Designing a Nanobody Against a Nocardioides DUF7674 Family Protein

The target is a DUF7674 family protein from Nocardioides, possibly just one domain of it.

Target sequence: MSVRDDSAMMRSSDFVNLVIERVPEAEPKVRENLADNDGELLLHLLMSDLLRLAVSWFDHGMADPLERLLAAVDGGLAEGDDYVKGAVAVSFVDDTGWWESSTQPFIEAWPAGLQAEVDRQRSHRM

Starting nanobody: EVQLVESGGGVVQPGGSLRLSCVASRIDYKLGIMAWYRQTPGNQRDWLATISFHGSADYADSVKGRFTVSRDNAKNTVYLQMNSLRPEDTALYYCRDPLEGYWGQGTLVTVSS

Co-folded model of the target and the binder:
Amino acid sequence: MSVRDDSAMMRSSDFVNLVIERVPEAEPKVRENLADNDGELLLHLLMSDLLRLAVSWFDHGMADPLERLLAAVDGGLAEGDDYVKGAVAVSFVDDTGWWESSTQPFIEAWPAGLQAEVDRQRSHRM
Amino acid sequence: EVQLVESGGGVVQPGGSLRLSCVASRIDYKLGIMAWYRQTPGNQRDWLATISFHGSADYADSVKGRFTVSRDNAKNTVYLQMNSLRPEDTALYYCRDPLEGYWGQGTLVTVSS
């Protein structure tokens, strides 16, 4: 019998280490976050910076780092604890402005899990 | 459980230098991004520097040009080289894993005039 240990869910530190490992181009944003906040990690602010990177990479045709970043963020949504999931949902997905027609080409490039979160937000805002 | 251990503190004259070291108590704990702080009595800990696993560093304005953070990943050790020390650098110095939130016990640096 297999028992899933709830302590195995991805914490903020696990998510940030995943980003550094998979998307080394984003490491400067992690260091900036720490430097700007007296050495403290502020995950929601970092997530906003990751969104800005993703948008910039989309606009400039940087497909490879974009794909890796979106996969890492998708992993945070899928495997993260409530805090990580919340940061993805609010500071990445909601902050994209998915209700705007101008964001649709960018969102179309998202992994299915992130697109499903857009659908969830659309249906649950009623 | 992980303990970070600072060493290398001591008494030094103004203008002198010291090198601090930071290690983990467990040999299986790999140091990632690491940070240095200092604290004077009655005050909050002040951030000084952060270093990435690959050696890129950021510094507080108060120590730029005088302090250098470095690392030796083969020894799983992070260093703080402190040059041109001033009496106001007298403090308890800490290393920290800022992602996990672990702190060391601190090592005392005294710059006596």

The site is a helical surface running from target Ser13 to Leu34, flanked by loops carrying Arg11 and Gly39 to Leu41, and it mixes hydrophobic and charged side chains. Numbering is sequential along each chain, not by an antibody scheme. All structures and binding effects here are computed, not measured, and may be mistaken. Each mutant is made from, and compared with, the template: the best nanobody so far.

1. Problem: Does L99D bring about stronger binding than that of the starting template? Solution: No, predicted binding weakens. Binder Leu99, in CDR3, packs against target Ser13, Val16 and Leu41, whereas the mutant cannot be placed on the target with confidence. A short, charged aspartate probably suits this largely hydrophobic patch poorly, since it must shed water without gaining a partner.

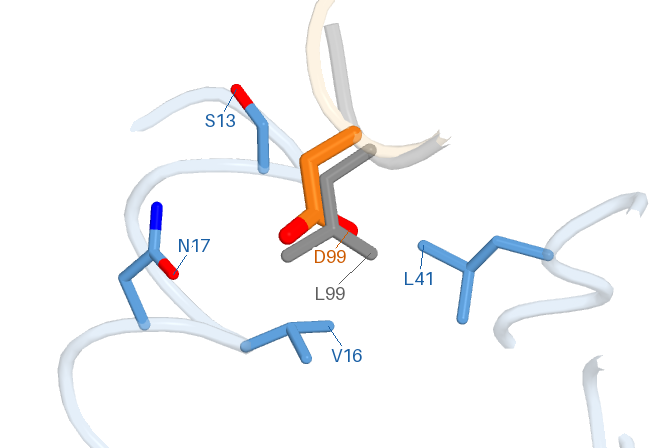
L99D overlaid on the template's pose near target Ser13, Val16, Asn17 and Leu41, with the old side chain gray, the new one orange and target residues blue. Here and below, any dashes link polar atoms that lie close in one sampled model; the text counts only contacts that most of the models share.

2. Problem: Would S56A with D58L strengthen the binder's grip? Solution: No, the modelled grip weakens. In CDR2, Ser56 rests against target Arg31, while Asp58 forms a salt bridge with it and touches target Ala35. The mutant has no reliable pose. Leucine cannot replace that charge pairing, a plausible cost, though the two mutations cannot be judged separately.

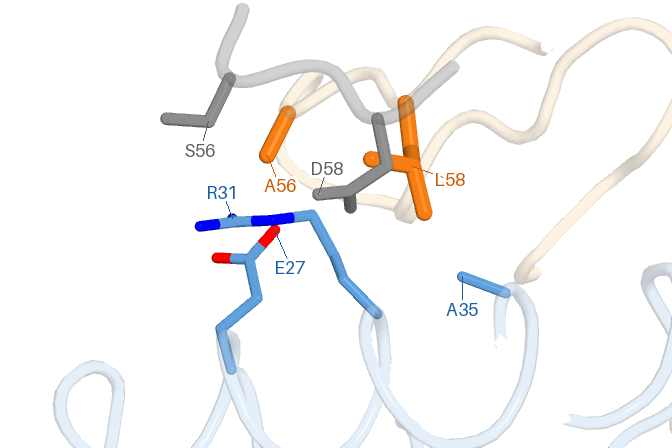
S56A and D58L near target Glu27, Arg31 and Ala35.

3. Problem: Should S56K with L99Y be avoided? Solution: Yes, predicted binding drops, and no dependable pose emerges. Lysine puts a positive charge where Ser56 touched target Arg31, and tyrosine brings a broad ring to the patch at target Val16 and Leu41. Repulsion, crowding or both could be responsible.

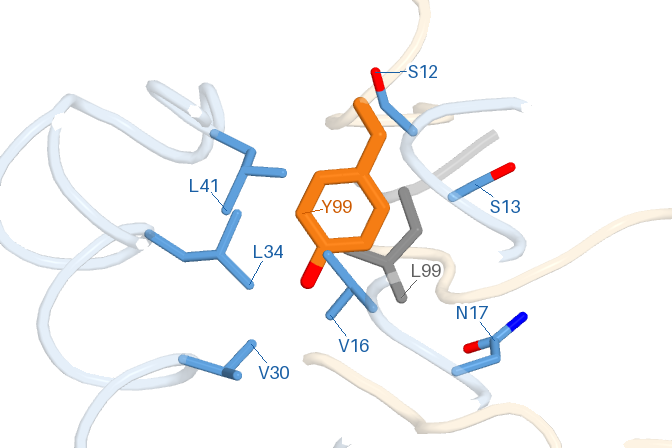
L99Y near target Ser13, Val16, Leu34 and Leu41.

4. Problem: Should S56Y with P98L be considered a gain-of-binding mutant? Solution: No, it is expected to lose binding. The template's Ser56 lies against target Arg31 and its Pro98 against target Leu34; the mutant's placement is uncertain. Both side chains grow, and removing proline may loosen CDR3, but neither effect is isolated.

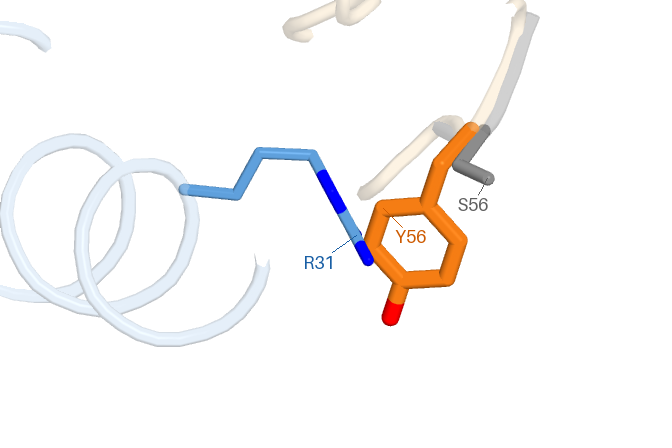
S56Y overlaid on the template's pose beside target Arg31.

5. Problem: True or false: S52Y would cost this template some binding. Solution: True, binding is predicted to fall. Ser52, in CDR2, hydrogen-bonds to target Glu27. Tyrosine also has a hydroxyl but holds it much farther from the backbone, so it may be unable to make the same bond. With no trustworthy pose for the mutant, that remains a guess.

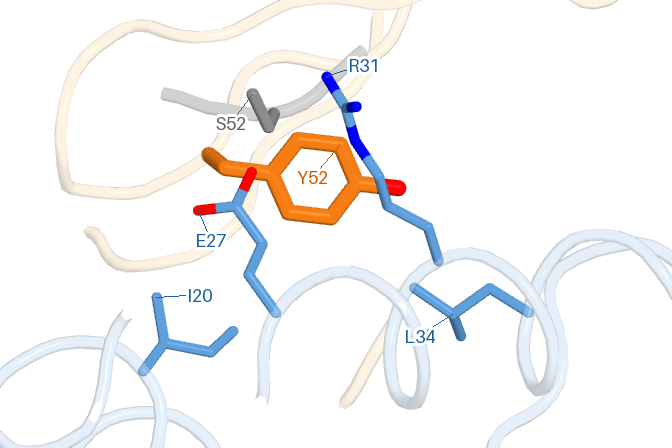
S52Y near target Ile20, Glu27, Arg31 and Leu34.

6. Problem: Does D58T with L99F bring about stronger binding? Solution: No, computed binding weakens, and the binder finds no convincing position. Threonine gives up the charge that paired Asp58 with target Arg31. Phenylalanine keeps position 99 hydrophobic, but its flat ring may fit target Val16 and Leu41 less well than leucine does. Either could matter.

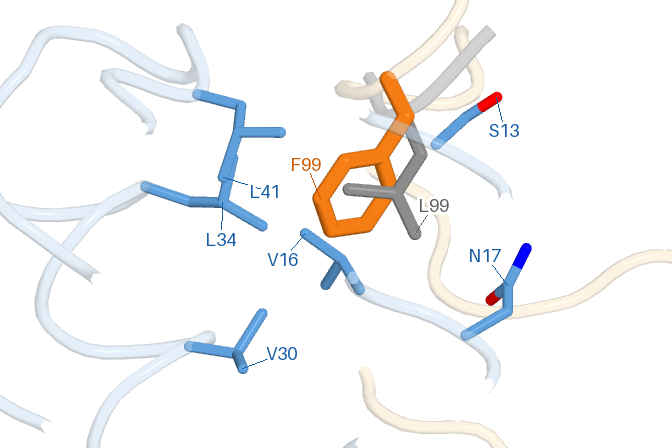
L99F overlaid on the template's pose near target Ser13, Val16, Leu34 and Leu41.

7. Problem: Would S52R tighten the binder's hold? Solution: No, the predicted hold loosens. Arginine might seem a natural partner for target Glu27, which Ser52 hydrogen-bonds to, but the mutant yields no credible pose. Target Arg31 is also close, so the new positive charge may meet repulsion as well as attraction.

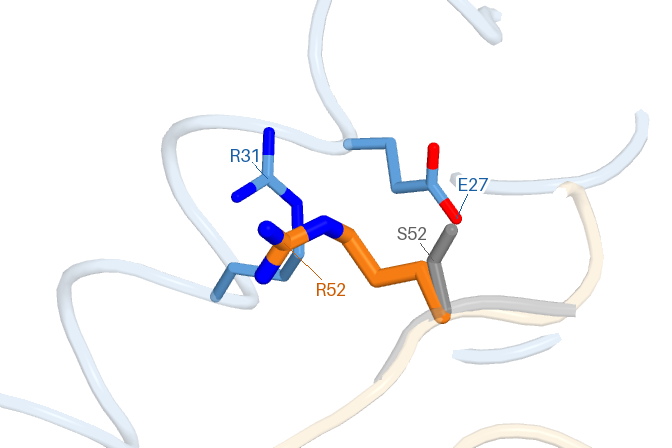
S52R overlaid on the template's pose beside target Glu27 and Arg31.

8. Problem: Should P98V with E100R be avoided? Solution: Yes, modelled binding drops. In CDR3, Pro98 touches target Leu34, and Glu100 makes a salt bridge with target Arg11 and a hydrogen bond with Ser13, while lying near the like-charged Asp14. The mutant cannot be placed reliably. Arginine facing target Arg11 may be unfavorable, though the loss of proline could also contribute.

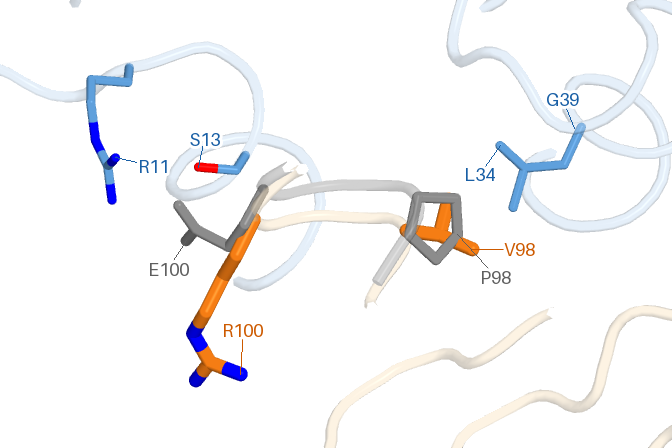
P98V and E100R overlaid on the template's pose near target Arg11, Ser13, Leu34 and Gly39.

9. Problem: Should G32Y with A57V be considered a gain-of-binding mutant? Solution: Yes, it gains predicted binding and becomes the template. Gly32, in CDR1, had no steady contact, whereas Tyr32 packs on target Asn17 and hydrogen-bonds to Glu21. Ala57, in CDR2, only grazed target Arg31, and Val57 makes no lasting contact. Binder Lys30 now pairs with target Glu21, and binder Phe53 and His54 reach target Ile20, while framework residues Tyr37 and Trp47 lose contacts around target Asp38. The contacts point toward tyrosine, although an indirect role for valine cannot be excluded.

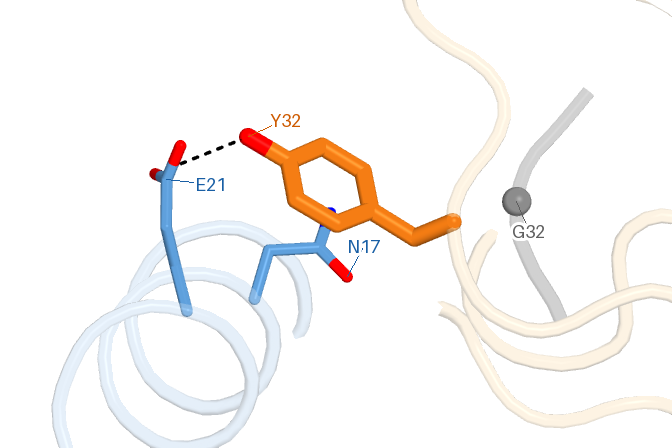
G32Y beside target Asn17 and Glu21.

10. Problem: True or false: P98V with L99K would cost the new template some binding. Solution: True, the predicted loss is large. Pro98 touches target Leu34, and Leu99 nestles among target Ser13, Val16, Leu34 and Leu41. The mutant has no dependable pose. Burying lysine's charge there is probably costly, but valine may share the blame.

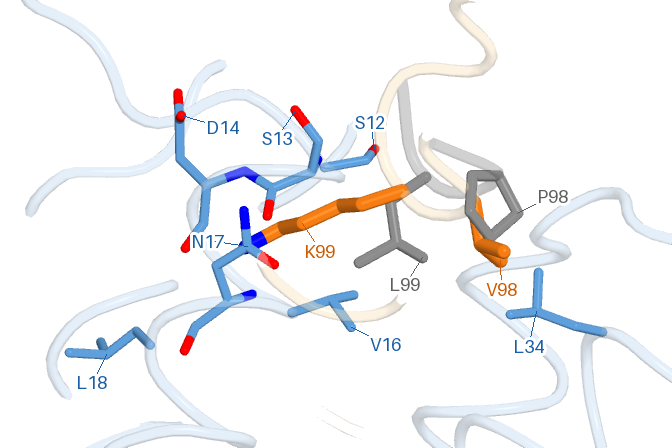
P98V and L99K overlaid on the template's pose near target Ser13, Val16, Asn17 and Leu34.

11. Problem: Does S52Y bring about stronger binding on this template? Solution: Yes, much stronger binding is predicted, and the mutation is carried forward. Ser52 now packs against target Glu27 and Arg31, and tyrosine does likewise, presumably over more surface. Binder Tyr32 gains contact with target Ile20, the His54 backbone hydrogen-bonds to target Glu27, and Asp58 packs on target Arg31. Binder Arg96 and Pro98 lose their contacts with target Gly39 and Leu34, respectively. The same mutation fared worse in mutant 5, so G32Y and A57V appear to have created a setting that accommodates the ring.

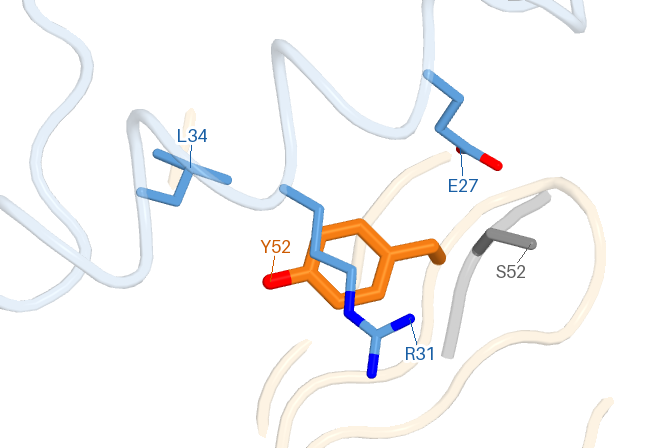
S52Y near target Glu27, Arg31 and Leu34.

12. Problem: Would Y32H strengthen the grip? Solution: No, predicted binding stays roughly where it was, and the template keeps Tyr32. Like tyrosine, histidine packs on target Asn17, Ile20 and Glu21 and hydrogen-bonds to Glu21. It adds a hydrogen bond to target Asn17, while binder Asp58 loses its packing on target Arg31. Either polar ring seems able to do this job.

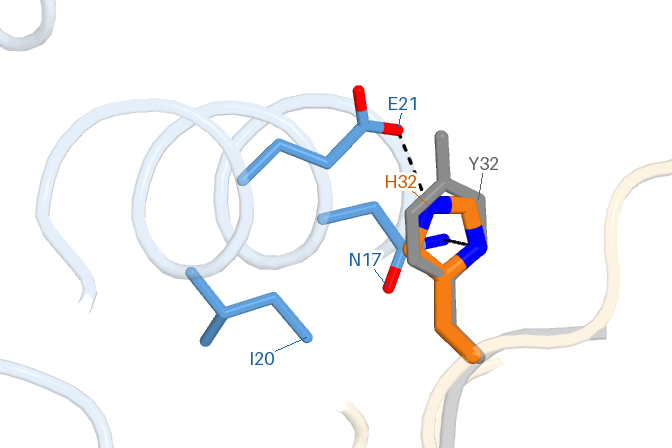
Y32H beside target Asn17, Ile20 and Glu21.

13. Problem: Should Y32L with S56T be avoided? Solution: Yes, computed binding drops sharply, leaving no reliable pose. Leucine has neither the ring that Tyr32 lays against target Asn17, Ile20 and Glu21 nor a group to hydrogen-bond with Glu21. Threonine adds a branch where Ser56 meets target Arg31. This pair alone cannot show which change matters more.

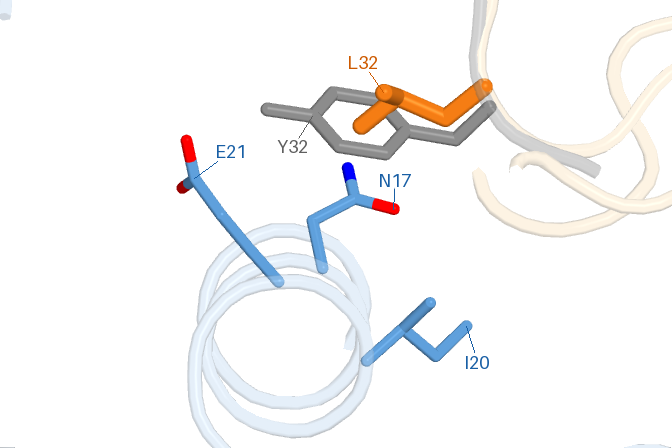
Y32L beside target Asn17, Ile20 and Glu21.

14. Problem: Should H54R with D58E be considered a gain-of-binding mutant? Solution: No, it is expected to lose a great deal of binding. In CDR2, Arg54 keeps the histidine's packing on target Pro24 and hydrogen bond to the Ile20 backbone, and adds one to the Glu21 backbone. However, it loses both the packing and the backbone hydrogen bond with target Glu27, and binder Tyr32 leaves target Ile20. Glu58 retains the salt bridge and packing with target Arg31. Suspicion therefore falls on position 54, though neither mutation is tested alone.

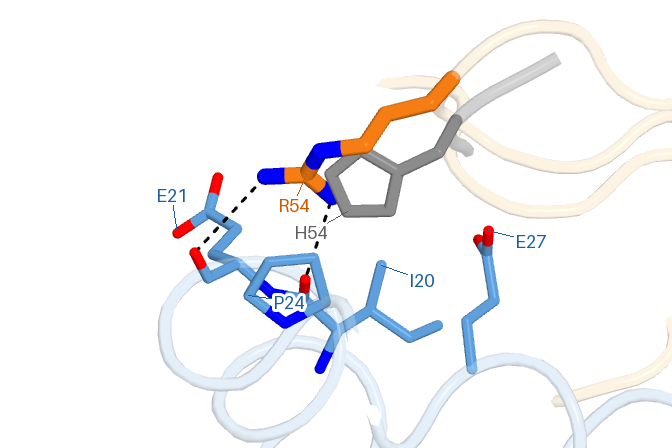
H54R near target Ile20, Glu21, Pro24 and Glu27.

15. Problem: True or false: Y32M with E100D would cost the binder some binding. Solution: True, predicted binding is lower. Methionine still packs on target Asn17, Ile20 and Glu21 but lacks tyrosine's hydrogen bond to Glu21. Asp100 keeps the salt bridge to target Arg11 and the hydrogen bond to Ser13, while no longer packing on Ser13 or sitting near Asp14. Binder Asp58 also loses packing on target Arg31. The missing bond at position 32 is a plausible, unproven cause.

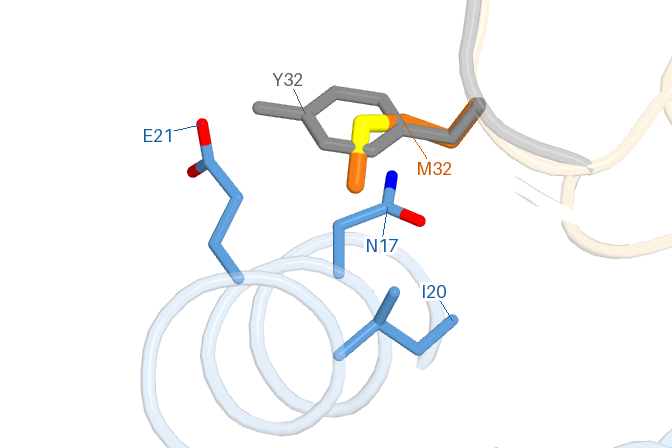
Y32M beside target Asn17, Ile20 and Glu21.

16. Problem: Does Y32L alone bring about stronger binding? Solution: No, modelled binding weakens greatly. The pose shifts, and leucine lies against target Ser13 and Asn17, without tyrosine's contacts to Ile20 and Glu21. Binder Lys30, Ile33 and Phe53 lose their holds on target Glu21, Leu34 and Ile20, respectively, although binder Tyr37 and Pro98 regain earlier contacts. A polar ring at position 32 seems to anchor its neighbors, and this mutation could by itself account for mutant 13.

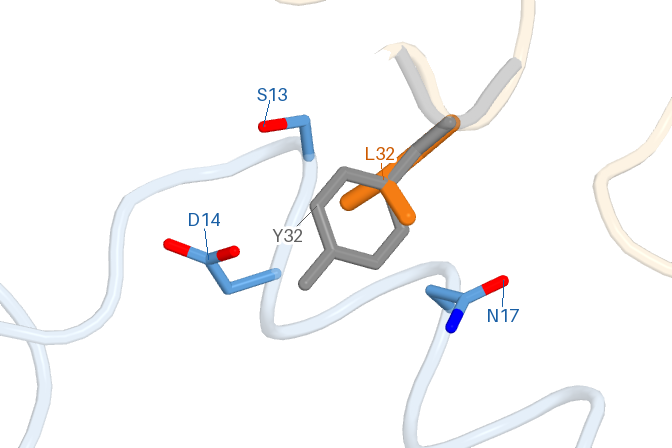
Y32L near target Ser13, Asp14 and Asn17, with the template laid onto the mutant's pose.

17. Problem: Would Y52D with L99Q strengthen the grip? Solution: No, the predicted grip is far weaker. Asp52 gains a salt bridge with target Arg31 but places a negative charge beside Glu27, where tyrosine packed against both. Gln99 still touches target Val16 and hydrogen-bonds to Asn17, but gives up leucine's packing on Ser13, Leu34 and Leu41. Binder His54 also loses its bond to the target Ile20 backbone. New polar contacts, here and elsewhere, apparently fail to repay these losses.

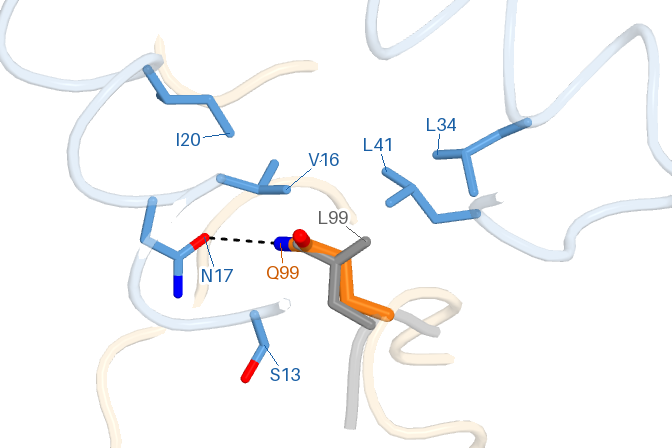
L99Q near target Ser13, Val16, Asn17, Leu34 and Leu41.

18. Problem: Should S56G with E100G be avoided? Solution: No, it boosts predicted binding and becomes the template. Gly56 only brushes target Arg31, on which serine packed. Gly100 gives up the salt bridge to target Arg11 and the hydrogen bond to Ser13, but also removes a negative charge near Asp14. Binder Ile33 gains packing on target Val30 and His54 on target Ile20, while Tyr32 and Asp58 lose packing on target Ile20 and Arg31, respectively. The contacts do not clearly explain the gain; relieved repulsion or freer loops might.

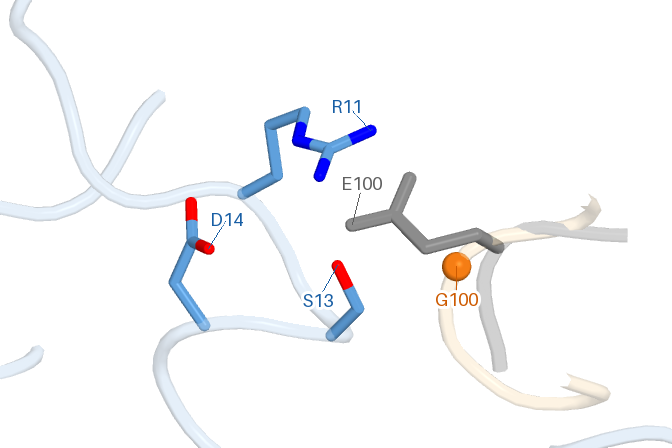
E100G near target Arg11, Ser13 and Asp14.

The best design carries G32Y, S52Y, S56G, A57V and E100G. It is predicted to bind far better than the starting nanobody, with a confidently modelled interface.

Final sequence: EVQLVESGGGVVQPGGSLRLSCVASRIDYKLYIMAWYRQTPGNQRDWLATIYFHGGVDYADSVKGRFTVSRDNAKNTVYLQMNSLRPEDTALYYCRDPLGGYWGQGTLVTVSS

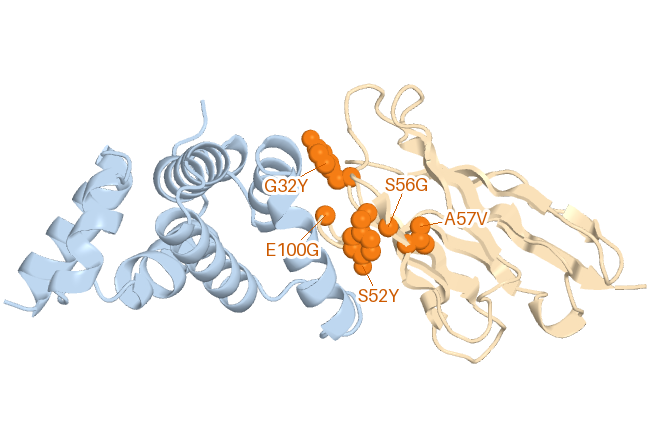
The final complex, with the target pale blue, the binder pale orange and the side chains that differ from the start as orange spheres.

What does this target want from a binder? The predictions favor a polar ring, tyrosine or histidine, at binder position 32 to cover target Asn17 and hydrogen-bond to Glu21, with binder Lys30 pairing alongside. With Tyr32 and Val57 in place, they favor tyrosine at 52, lying against target Glu27 and Arg31. Binder Ile33, Phe53 and His54 cover target Ile20, and Ile33 extends to target Val30 and Leu34. Leucine at 99 suits the patch formed by target Val16, Leu34 and Leu41, while binder Asp58 and Arg96 supply opposite charges for target Arg31 and Glu40. Glycines at 56 and 100 are favored as a pair, so a salt bridge to target Arg11 appears dispensable.

The predictions argue against leucine at 32, aspartate at 99 and, at least on the starting template, arginine at 52. Other replacements of Leu99, and changes to His54, Asp58 or Pro98, also fare poorly, but are seen only in double mutants and so are less certain. As S52Y shows, a mutation's predicted value can depend on the template that receives it.